# Fitting a helical minibinder to a DUF1465 domain

How can a small protein cover a greasy surface while also accommodating the charges scattered around it? That is the problem posed by this site on a DUF1465 domain-containing protein from an Alphaproteobacteria bacterium. Its helices display methionine, leucine, valine and alanine among arginines and acidic residues. The binder, 68 residues long, meets them with two helices of its own.

Target sequence: MGDCGKYVKRAFMDDWEQDQDVDGQPFAGVTAFARSEMFTRIYDDAMQMVRDAADYLELDGQIDRNAMPDDLAPVYACESMRLTTRLMQVSAWLLAMRAVQEGELSGNDVKGSRYRLGAAEVCLGGPVRGAGLLPAQLIDLLGTSRRLYERVARLDGLLFDDVTGDSNANPVDQHLNRLAQAFNRKEE

Starting binder: MEDLLSILLNDHLTNEKFLKIIGEDLSDLEEKGFGEEEKEILERLYKNTKKILKFYKKSEDFLKKKEK

Computed backbone of the complex, before any changes:
Amino acid sequence: MGDCGKYVKRAFMDDWEQDQDVDGQPFAGVTAFARSEMFTRIYDDAMQMVRDAADYLELDGQIDRNAMPDDLAPVYACESMRLTTRLMQVSAWLLAMRAVQEGELSGNDVKGSRYRLGAAEVCLGGPVRGAGLLPAQLIDLLGTSRRLYERVARLDGLLFDDVTGDSNANPVDQHLNRLAQAFNRKEE
Amino acid sequence: MEDLLSILLNDHLTNEKFLKIIGEDLSDLEEKGFGEEEKEILERLYKNTKKILKFYKKSEDFLKKKEK
């Protein structure tokens, strides 16, 4: 009954949503997602992007840094750190999902853990002023990494958030209340 | 830009802790049969984060001198 119906296109794209869960295990959808062609494509795209980013930063990025005007250097550093933060977050998430695929973690292990996608404030923030003057390779990596992060963030919410809860109002309400209480906790 | 840089530096210190956790998690998953290529690539990315911090620190010192 989860209200993932608006995103059932993922299941249609994988053509496995009609295959029914074989049991009532929690997060059976997570395991099915982890075995899907969609996940495999996202995983492969992400690892290639991490490879491309590492190659850039080690090779042409060194040349770019050596030639970087001093007043642009902080912009380069900030955006490079945003790039690496995005890719680390996505990679950790995808590796956790592979661990679920292989039976080394359960979906419940991922739901309540440090493996959830994080650092949204940094990763979804707009480019700093001057980012348009950065080297073209870095600009391209920043664009593609943002789109990847956004896609994974949407998947993370669909798979693990209870906040879509018109099918699960009572448990979702309790979960939301606990999260709100945690954020409203006095920090002195 | 300084506000964002402050946030990124603050988050990077938190991310350094997070990157350490990822390194530990990758080590555990490797013992259970995870791909070694993925671990190598992520370690390369982690090392580049440290290079970027060094580059920023160097540029910060230079900019402070120009302000004088």

Everything said here about structure and binding comes from computational prediction, not measurement. Each mutant makes one change to the incumbent, the best design so far, and is compared with it.

## 1. p.Arg44Leu

Here p.Arg44Leu greatly raises predicted binding. In the binder's second helix, Arg44 lies against target Ala54 and forms salt bridges with target Asp55 and Glu58. Leucine gives up the bridges but keeps Ala54 and adds target Val50 and Arg51. A compact nonpolar group probably suits this patch better than a long charged one. The binder also settles differently, rearranging contacts along its first helix, so the gain may not be purely local. This mutant becomes the incumbent.

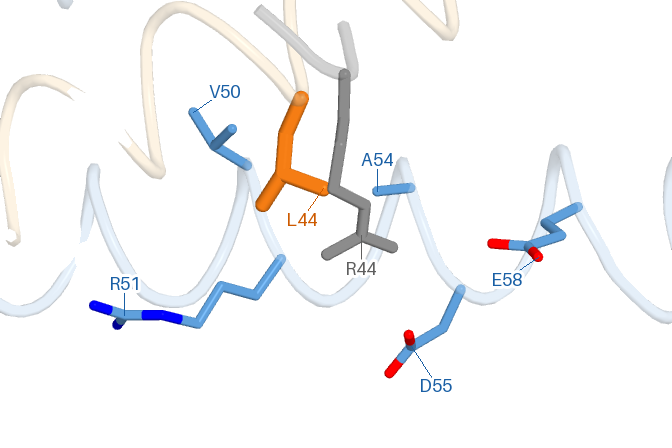
The p.Arg44Leu site, with the old side chain in gray, the new one in orange, and target Val50, Arg51, Ala54, Asp55 and Glu58 in blue. The close-ups each come from a single predicted structure, whose polar contacts are dashed; a bond that most other predictions lack is treated as absent in the text.

## 2. p.Leu19Phe

Following p.Leu19Phe, the target is predicted to be bound far more weakly than by the incumbent. Leu19, in the first helix, only grazes target Met88. The mutant cannot be placed reliably on the target, so its contacts are unknown. The rigid ring may be too bulky for this spot, but that is conjecture. Leucine stays.

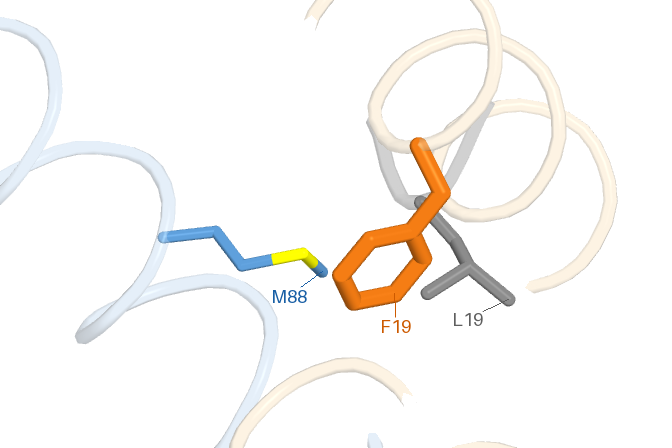
The p.Leu19Phe mutant laid onto the incumbent's pose, beside target Met88.

## 3. p.Ile22Val

Introducing p.Ile22Val into the binder lowers its predicted affinity. Ile22, a turn farther along the first helix, rests against target Met88. Valine, one carbon smaller, makes no lasting contact with the target. The binder moves, and its first helix loses contacts with target Arg82, Val122 and Val128. Isoleucine's extra reach seems to help seat this helix, and it is retained.

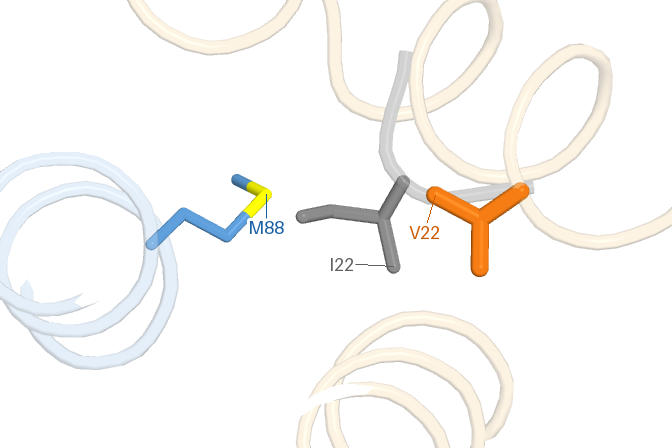
The p.Ile22Val change near target Met88.

## 4. p.Ile52Leu

Relative to the incumbent, p.Ile52Leu seems to strongly disfavor complex formation in the prediction. Ile52, in the second helix, nestles among target Leu57, Ser80 and Met81. Leucine keeps the first two but trades Met81 for target Thr84, and binder Asp11 loses its salt bridge to target Arg82. The two side chains are isomers, so the position of the branch is the likely issue. The change is discarded.

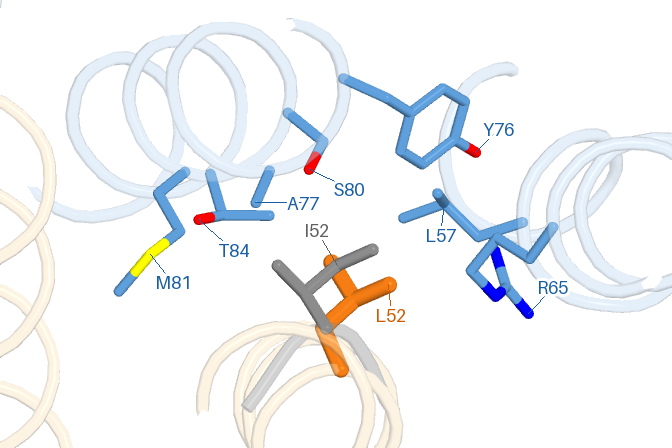
The p.Ile52Leu change among target residues including Leu57, Ser80, Met81 and Thr84.

## 5. p.Asn10Tyr

Here p.Asn10Tyr keeps predicted binding about steady. Asn10, in the first helix, brushes target Glu121 and Val122, whereas tyrosine leans on Val122. The position appears to have room for a ring but little to gain from one. The incumbent stands.

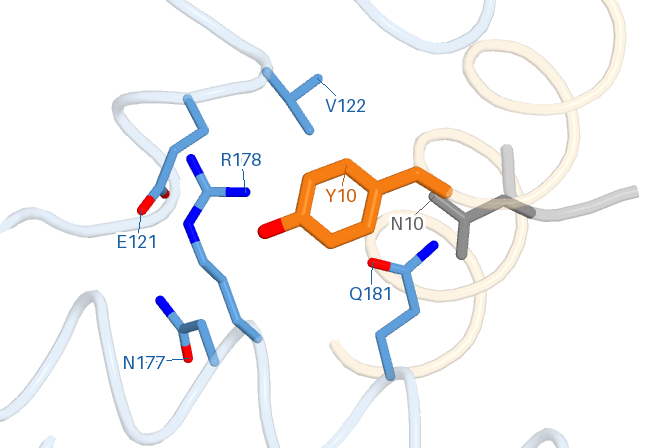
The p.Asn10Tyr change, with target Glu121, Val122, Asn177, Arg178 and Gln181.

## 6. p.Lys47Trp

With p.Lys47Trp, the target is expected to be bound about as well as by the incumbent. Lys47, in the second helix, has only a glancing contact with target Glu58, and tryptophan finds no consistent partner. The lysine's charge therefore seems dispensable, while the large nonpolar ring goes unused. The change is not kept.

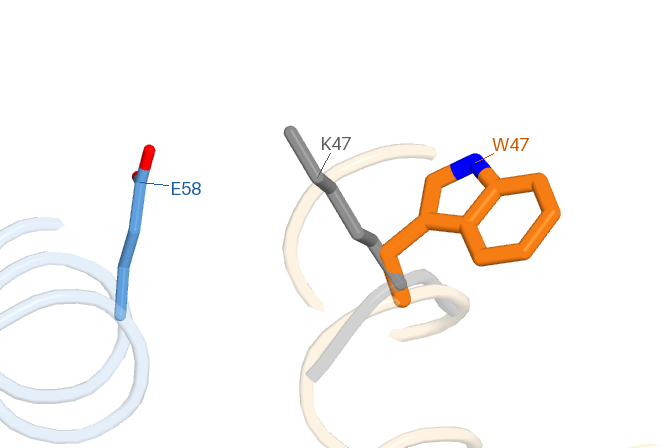
The p.Lys47Trp change near target Glu58.

## 7. p.Leu44Phe

Introducing p.Leu44Phe sharply lowers the binder's modelled affinity. Leu44 touches target Val50, Arg51 and Ala54, but phenylalanine retains only Ala54. Being hydrophobic is apparently not enough here: a flat ring seems unable to follow the surface that a branched aliphatic chain fits. Leucine remains.

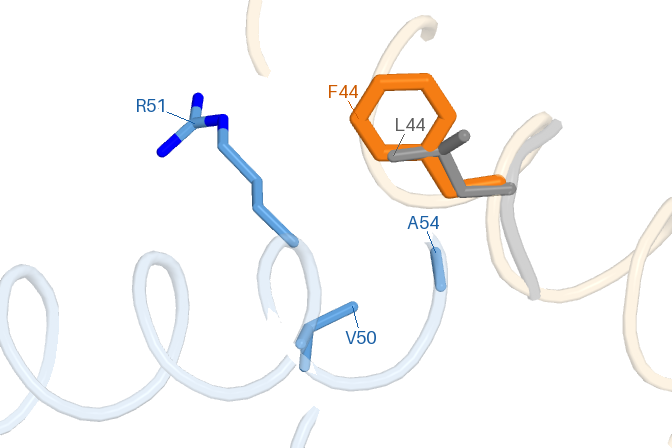
The p.Leu44Phe change against target Val50, Arg51 and Ala54.

## 8. p.Asn48Ile

Compared with the incumbent, p.Asn48Ile is predicted to disfavor complex formation. Asn48, in the second helix, sits against target Ala54 and Leu57. Isoleucine keeps both and adds target Thr84, so lost packing is not the explanation. Binder Lys51 now lies near target Arg65, a possible repulsion, and the asparagine's hydrogen-bonding amide may also be missed. Asparagine stays.

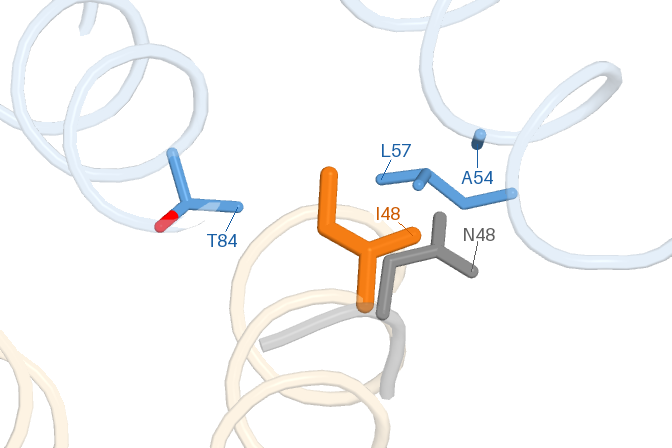
The p.Asn48Ile change, with target Ala54, Leu57 and Thr84.

## 9. p.Leu53Lys

Here p.Leu53Lys greatly lowers computed binding. Leu53, in the second helix, only just reaches target Met81, and lysine holds no contact with the target. That small loss hardly accounts for the result. However, the first helix also rearranges its contacts around target Pro74, Ala77 and Cys78, suggesting that leucine helps hold the binder's helices in register. The change is dropped.

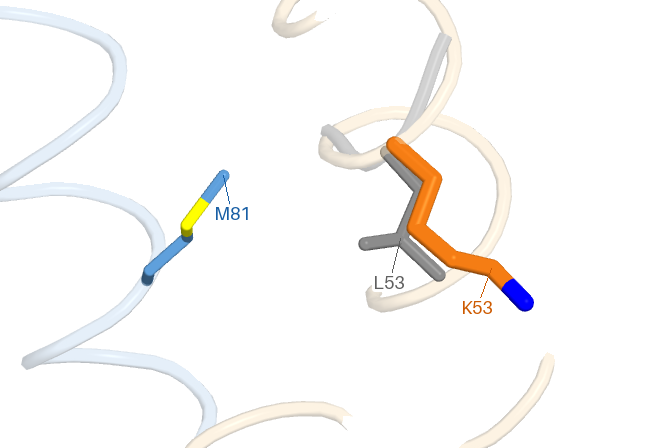
The p.Leu53Lys change near target Met81.

## 10. p.Asn10Gln

After p.Asn10Gln, the target is predicted to be bound about as well as by the incumbent. The longer amide turns asparagine's light touch on target Glu121 and Val122 into firmer packing, and binder Lys51 gains a salt bridge to target Glu58. Neither brings a clear benefit. As with tyrosine, position 10 looks permissive, and the incumbent is unchanged.

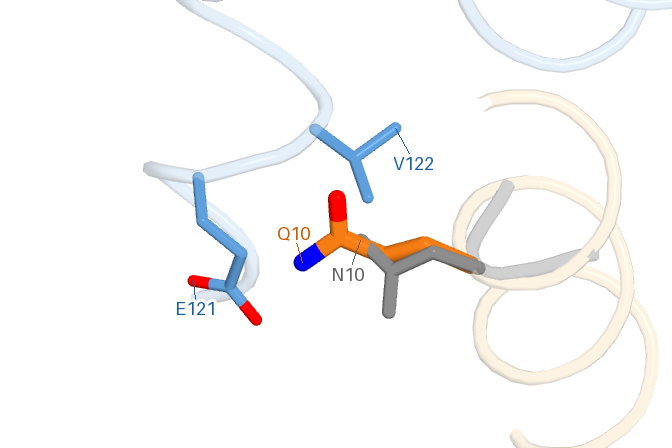
The p.Asn10Gln change beside target Glu121 and Val122.

## 11. p.Glu37Asn

Introducing p.Glu37Asn into the binder greatly reduces its predicted affinity. Near the start of the second helix, Glu37 lies against target Tyr43 and pairs with target Arg51. The shorter, neutral asparagine loses both, and binder Leu44 loses target Val50. A new hydrogen bond from binder Glu38 to target Tyr43 does not compensate. Reach and negative charge probably both matter, and glutamate stays.

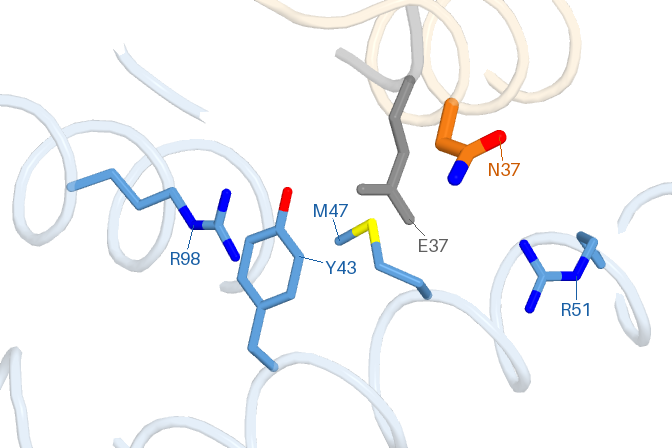
The p.Glu37Asn change, with target Tyr43, Met47, Arg51 and Arg98.

## 12. p.Glu37Thr

Relative to the incumbent, p.Glu37Thr seems to disfavor the modelled complex, though less severely than asparagine does. Threonine keeps faint contact with target Tyr43 and Arg51 but cannot form glutamate's salt bridge. Binder Glu38 again hydrogen-bonds to target Tyr43. Both replacements are short and uncharged, which supports a preference for a long acidic side chain. Glutamate is kept.

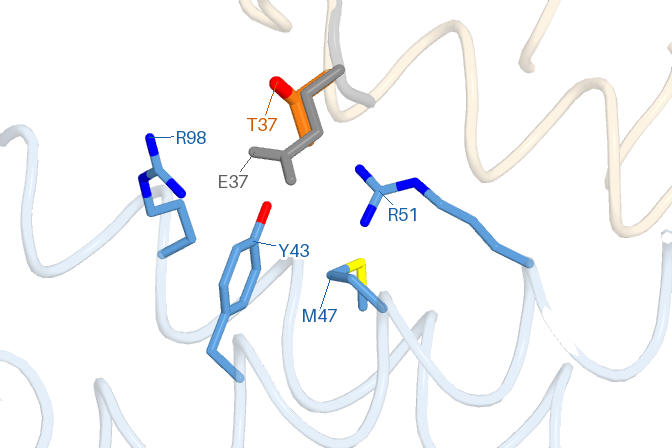
The p.Glu37Thr change, with target Tyr43, Met47, Arg51 and Arg98.

## 13. p.Lys47Ala

Here p.Lys47Ala raises predicted binding. Alanine gives up lysine's marginal contact with target Glu58 and makes none of its own. Binder Glu37 even loses its bridge to target Arg51, so that particular pairing is not indispensable. The contacts do not explain the gain. Alanine favors helices more than lysine or tryptophan does, which may help the binder hold its shape. This mutant becomes the incumbent, carrying Leu44 and Ala47.

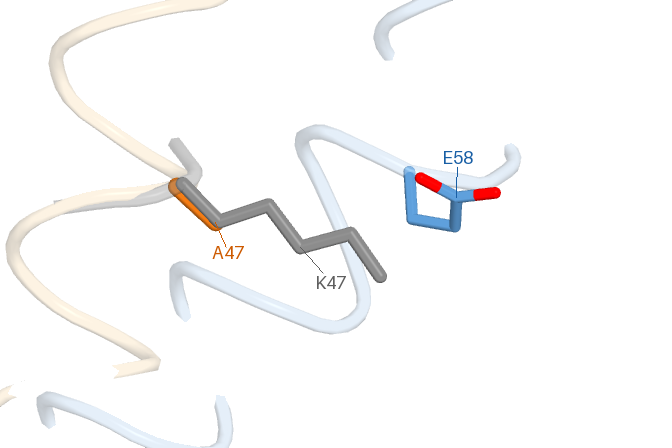
The p.Lys47Ala change near target Glu58.

## 14. p.Ile52Leu with Ala47 present

Following p.Ile52Leu in this background, the target is expected to be bound far less well than by the incumbent. Leucine again keeps target Leu57 and Ser80 while losing Met81, and the bridge from binder Asp11 to target Arg82 again disappears. The repeat strengthens the inference that this pocket reads side-chain shape. Isoleucine stays.

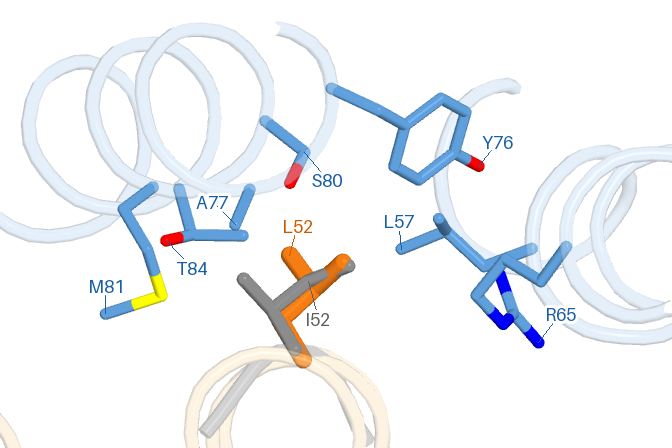
The p.Ile52Leu change among target residues including Leu57, Ala77, Ser80 and Met81.

## 15. p.Phe18Thr

Introducing p.Phe18Thr raises the binder's predicted affinity. Phe18, in the first helix, contacts target Met88, Gln89 and Ala119. Threonine keeps Met88 and Gln89 and adds a hydrogen bond to the latter. Binder Thr14 takes over target Ala119, and binder Leu19 now bears on target Met88, although a few contacts elsewhere lapse, including salt bridges to target Arg51 and Arg82. A small polar residue plausibly satisfies the glutamine while letting its neighbors settle in. This mutant becomes the incumbent.

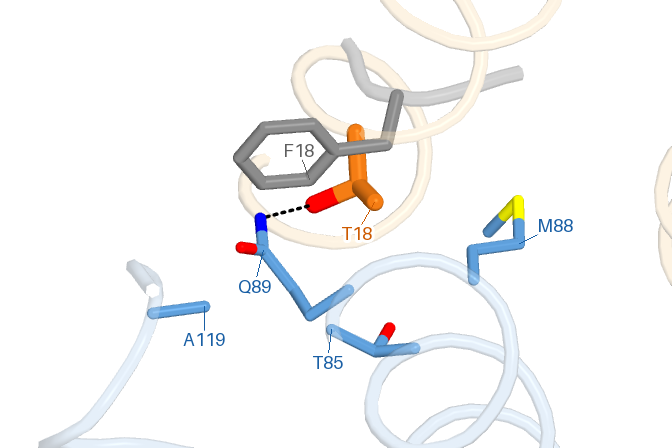
The p.Phe18Thr change, with target Thr85, Met88, Gln89 and Ala119.

## 16. p.Ile41Asp

Against the incumbent, p.Ile41Asp is predicted to strongly disfavor complex formation. Ile41, in the second helix, rests on target Met47, while aspartate only skims target Tyr43 and Met47. The binder is displaced, and its first helix loses contacts with target Pro74, Cys78 and Val128. A carboxylate is costly to strip of water, and this nonpolar patch probably offers nothing in return. Isoleucine is retained.

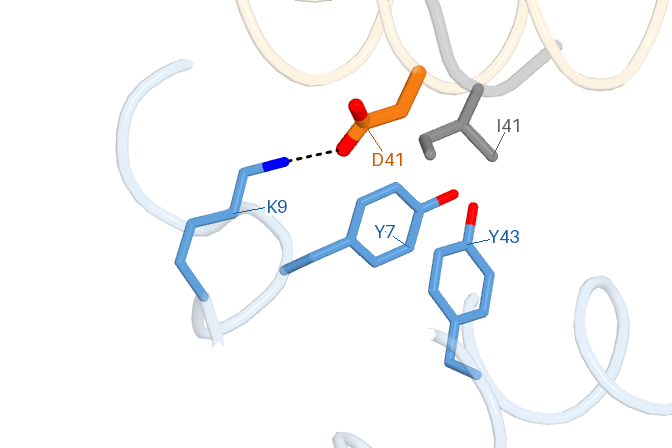
The p.Ile41Asp change with the old binder laid onto the new pose, showing target Tyr7, Lys9 and Tyr43.

## What this target wants from a binder

The best design overall carries p.Arg44Leu, p.Lys47Ala and p.Phe18Thr. Its interface is modelled with confidence, and it is predicted to bind far better than the starting design.

Final binder: MEDLLSILLNDHLTNEKTLKIIGEDLSDLEEKGFGEEEKEILELLYANTKKILKFYKKSEDFLKKKEK

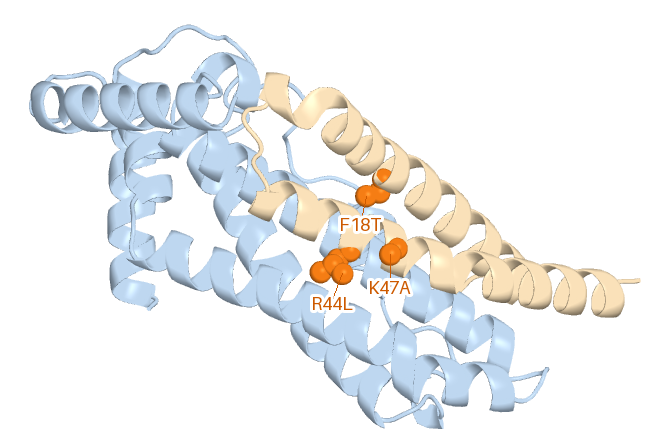
The whole final complex, with the target in pale blue, the binder in pale orange, and side chains that differ from the start as orange spheres.

The predictions favor well-fitted aliphatic side chains along the binder's second helix: Ile41 on target Met47, Leu44 on target Val50, and Ile52 among target Leu57, Ser80 and Met81. Binder Leu45 and Phe55 also make broad contacts, although neither is varied here. Leucine is preferred to lysine at position 53 and alanine is favored at 47, both perhaps for the sake of the binder's own fold. On the first helix, Leu19 and Ile22 cover target Met88, while position 10 accepts asparagine, glutamine or tyrosine.

Polar residues are favored where they find partners. In the final model, binder Thr18 hydrogen-bonds to target Gln89, binder Asn48 hydrogen-bonds to the backbone of target Val50, and binder Glu37 pairs with target Arg98.

The predictions argue against phenylalanine at binder positions 18, 19 and 44, charged replacements at 41 and 53, and arginine at 44. They also disfavor short neutral residues at 37, isoleucine at 48, and even the conservative swaps to valine at 22 and leucine at 52. Overall, they reward matching the shape and local chemistry of this surface more than adding bulk or salt bridges.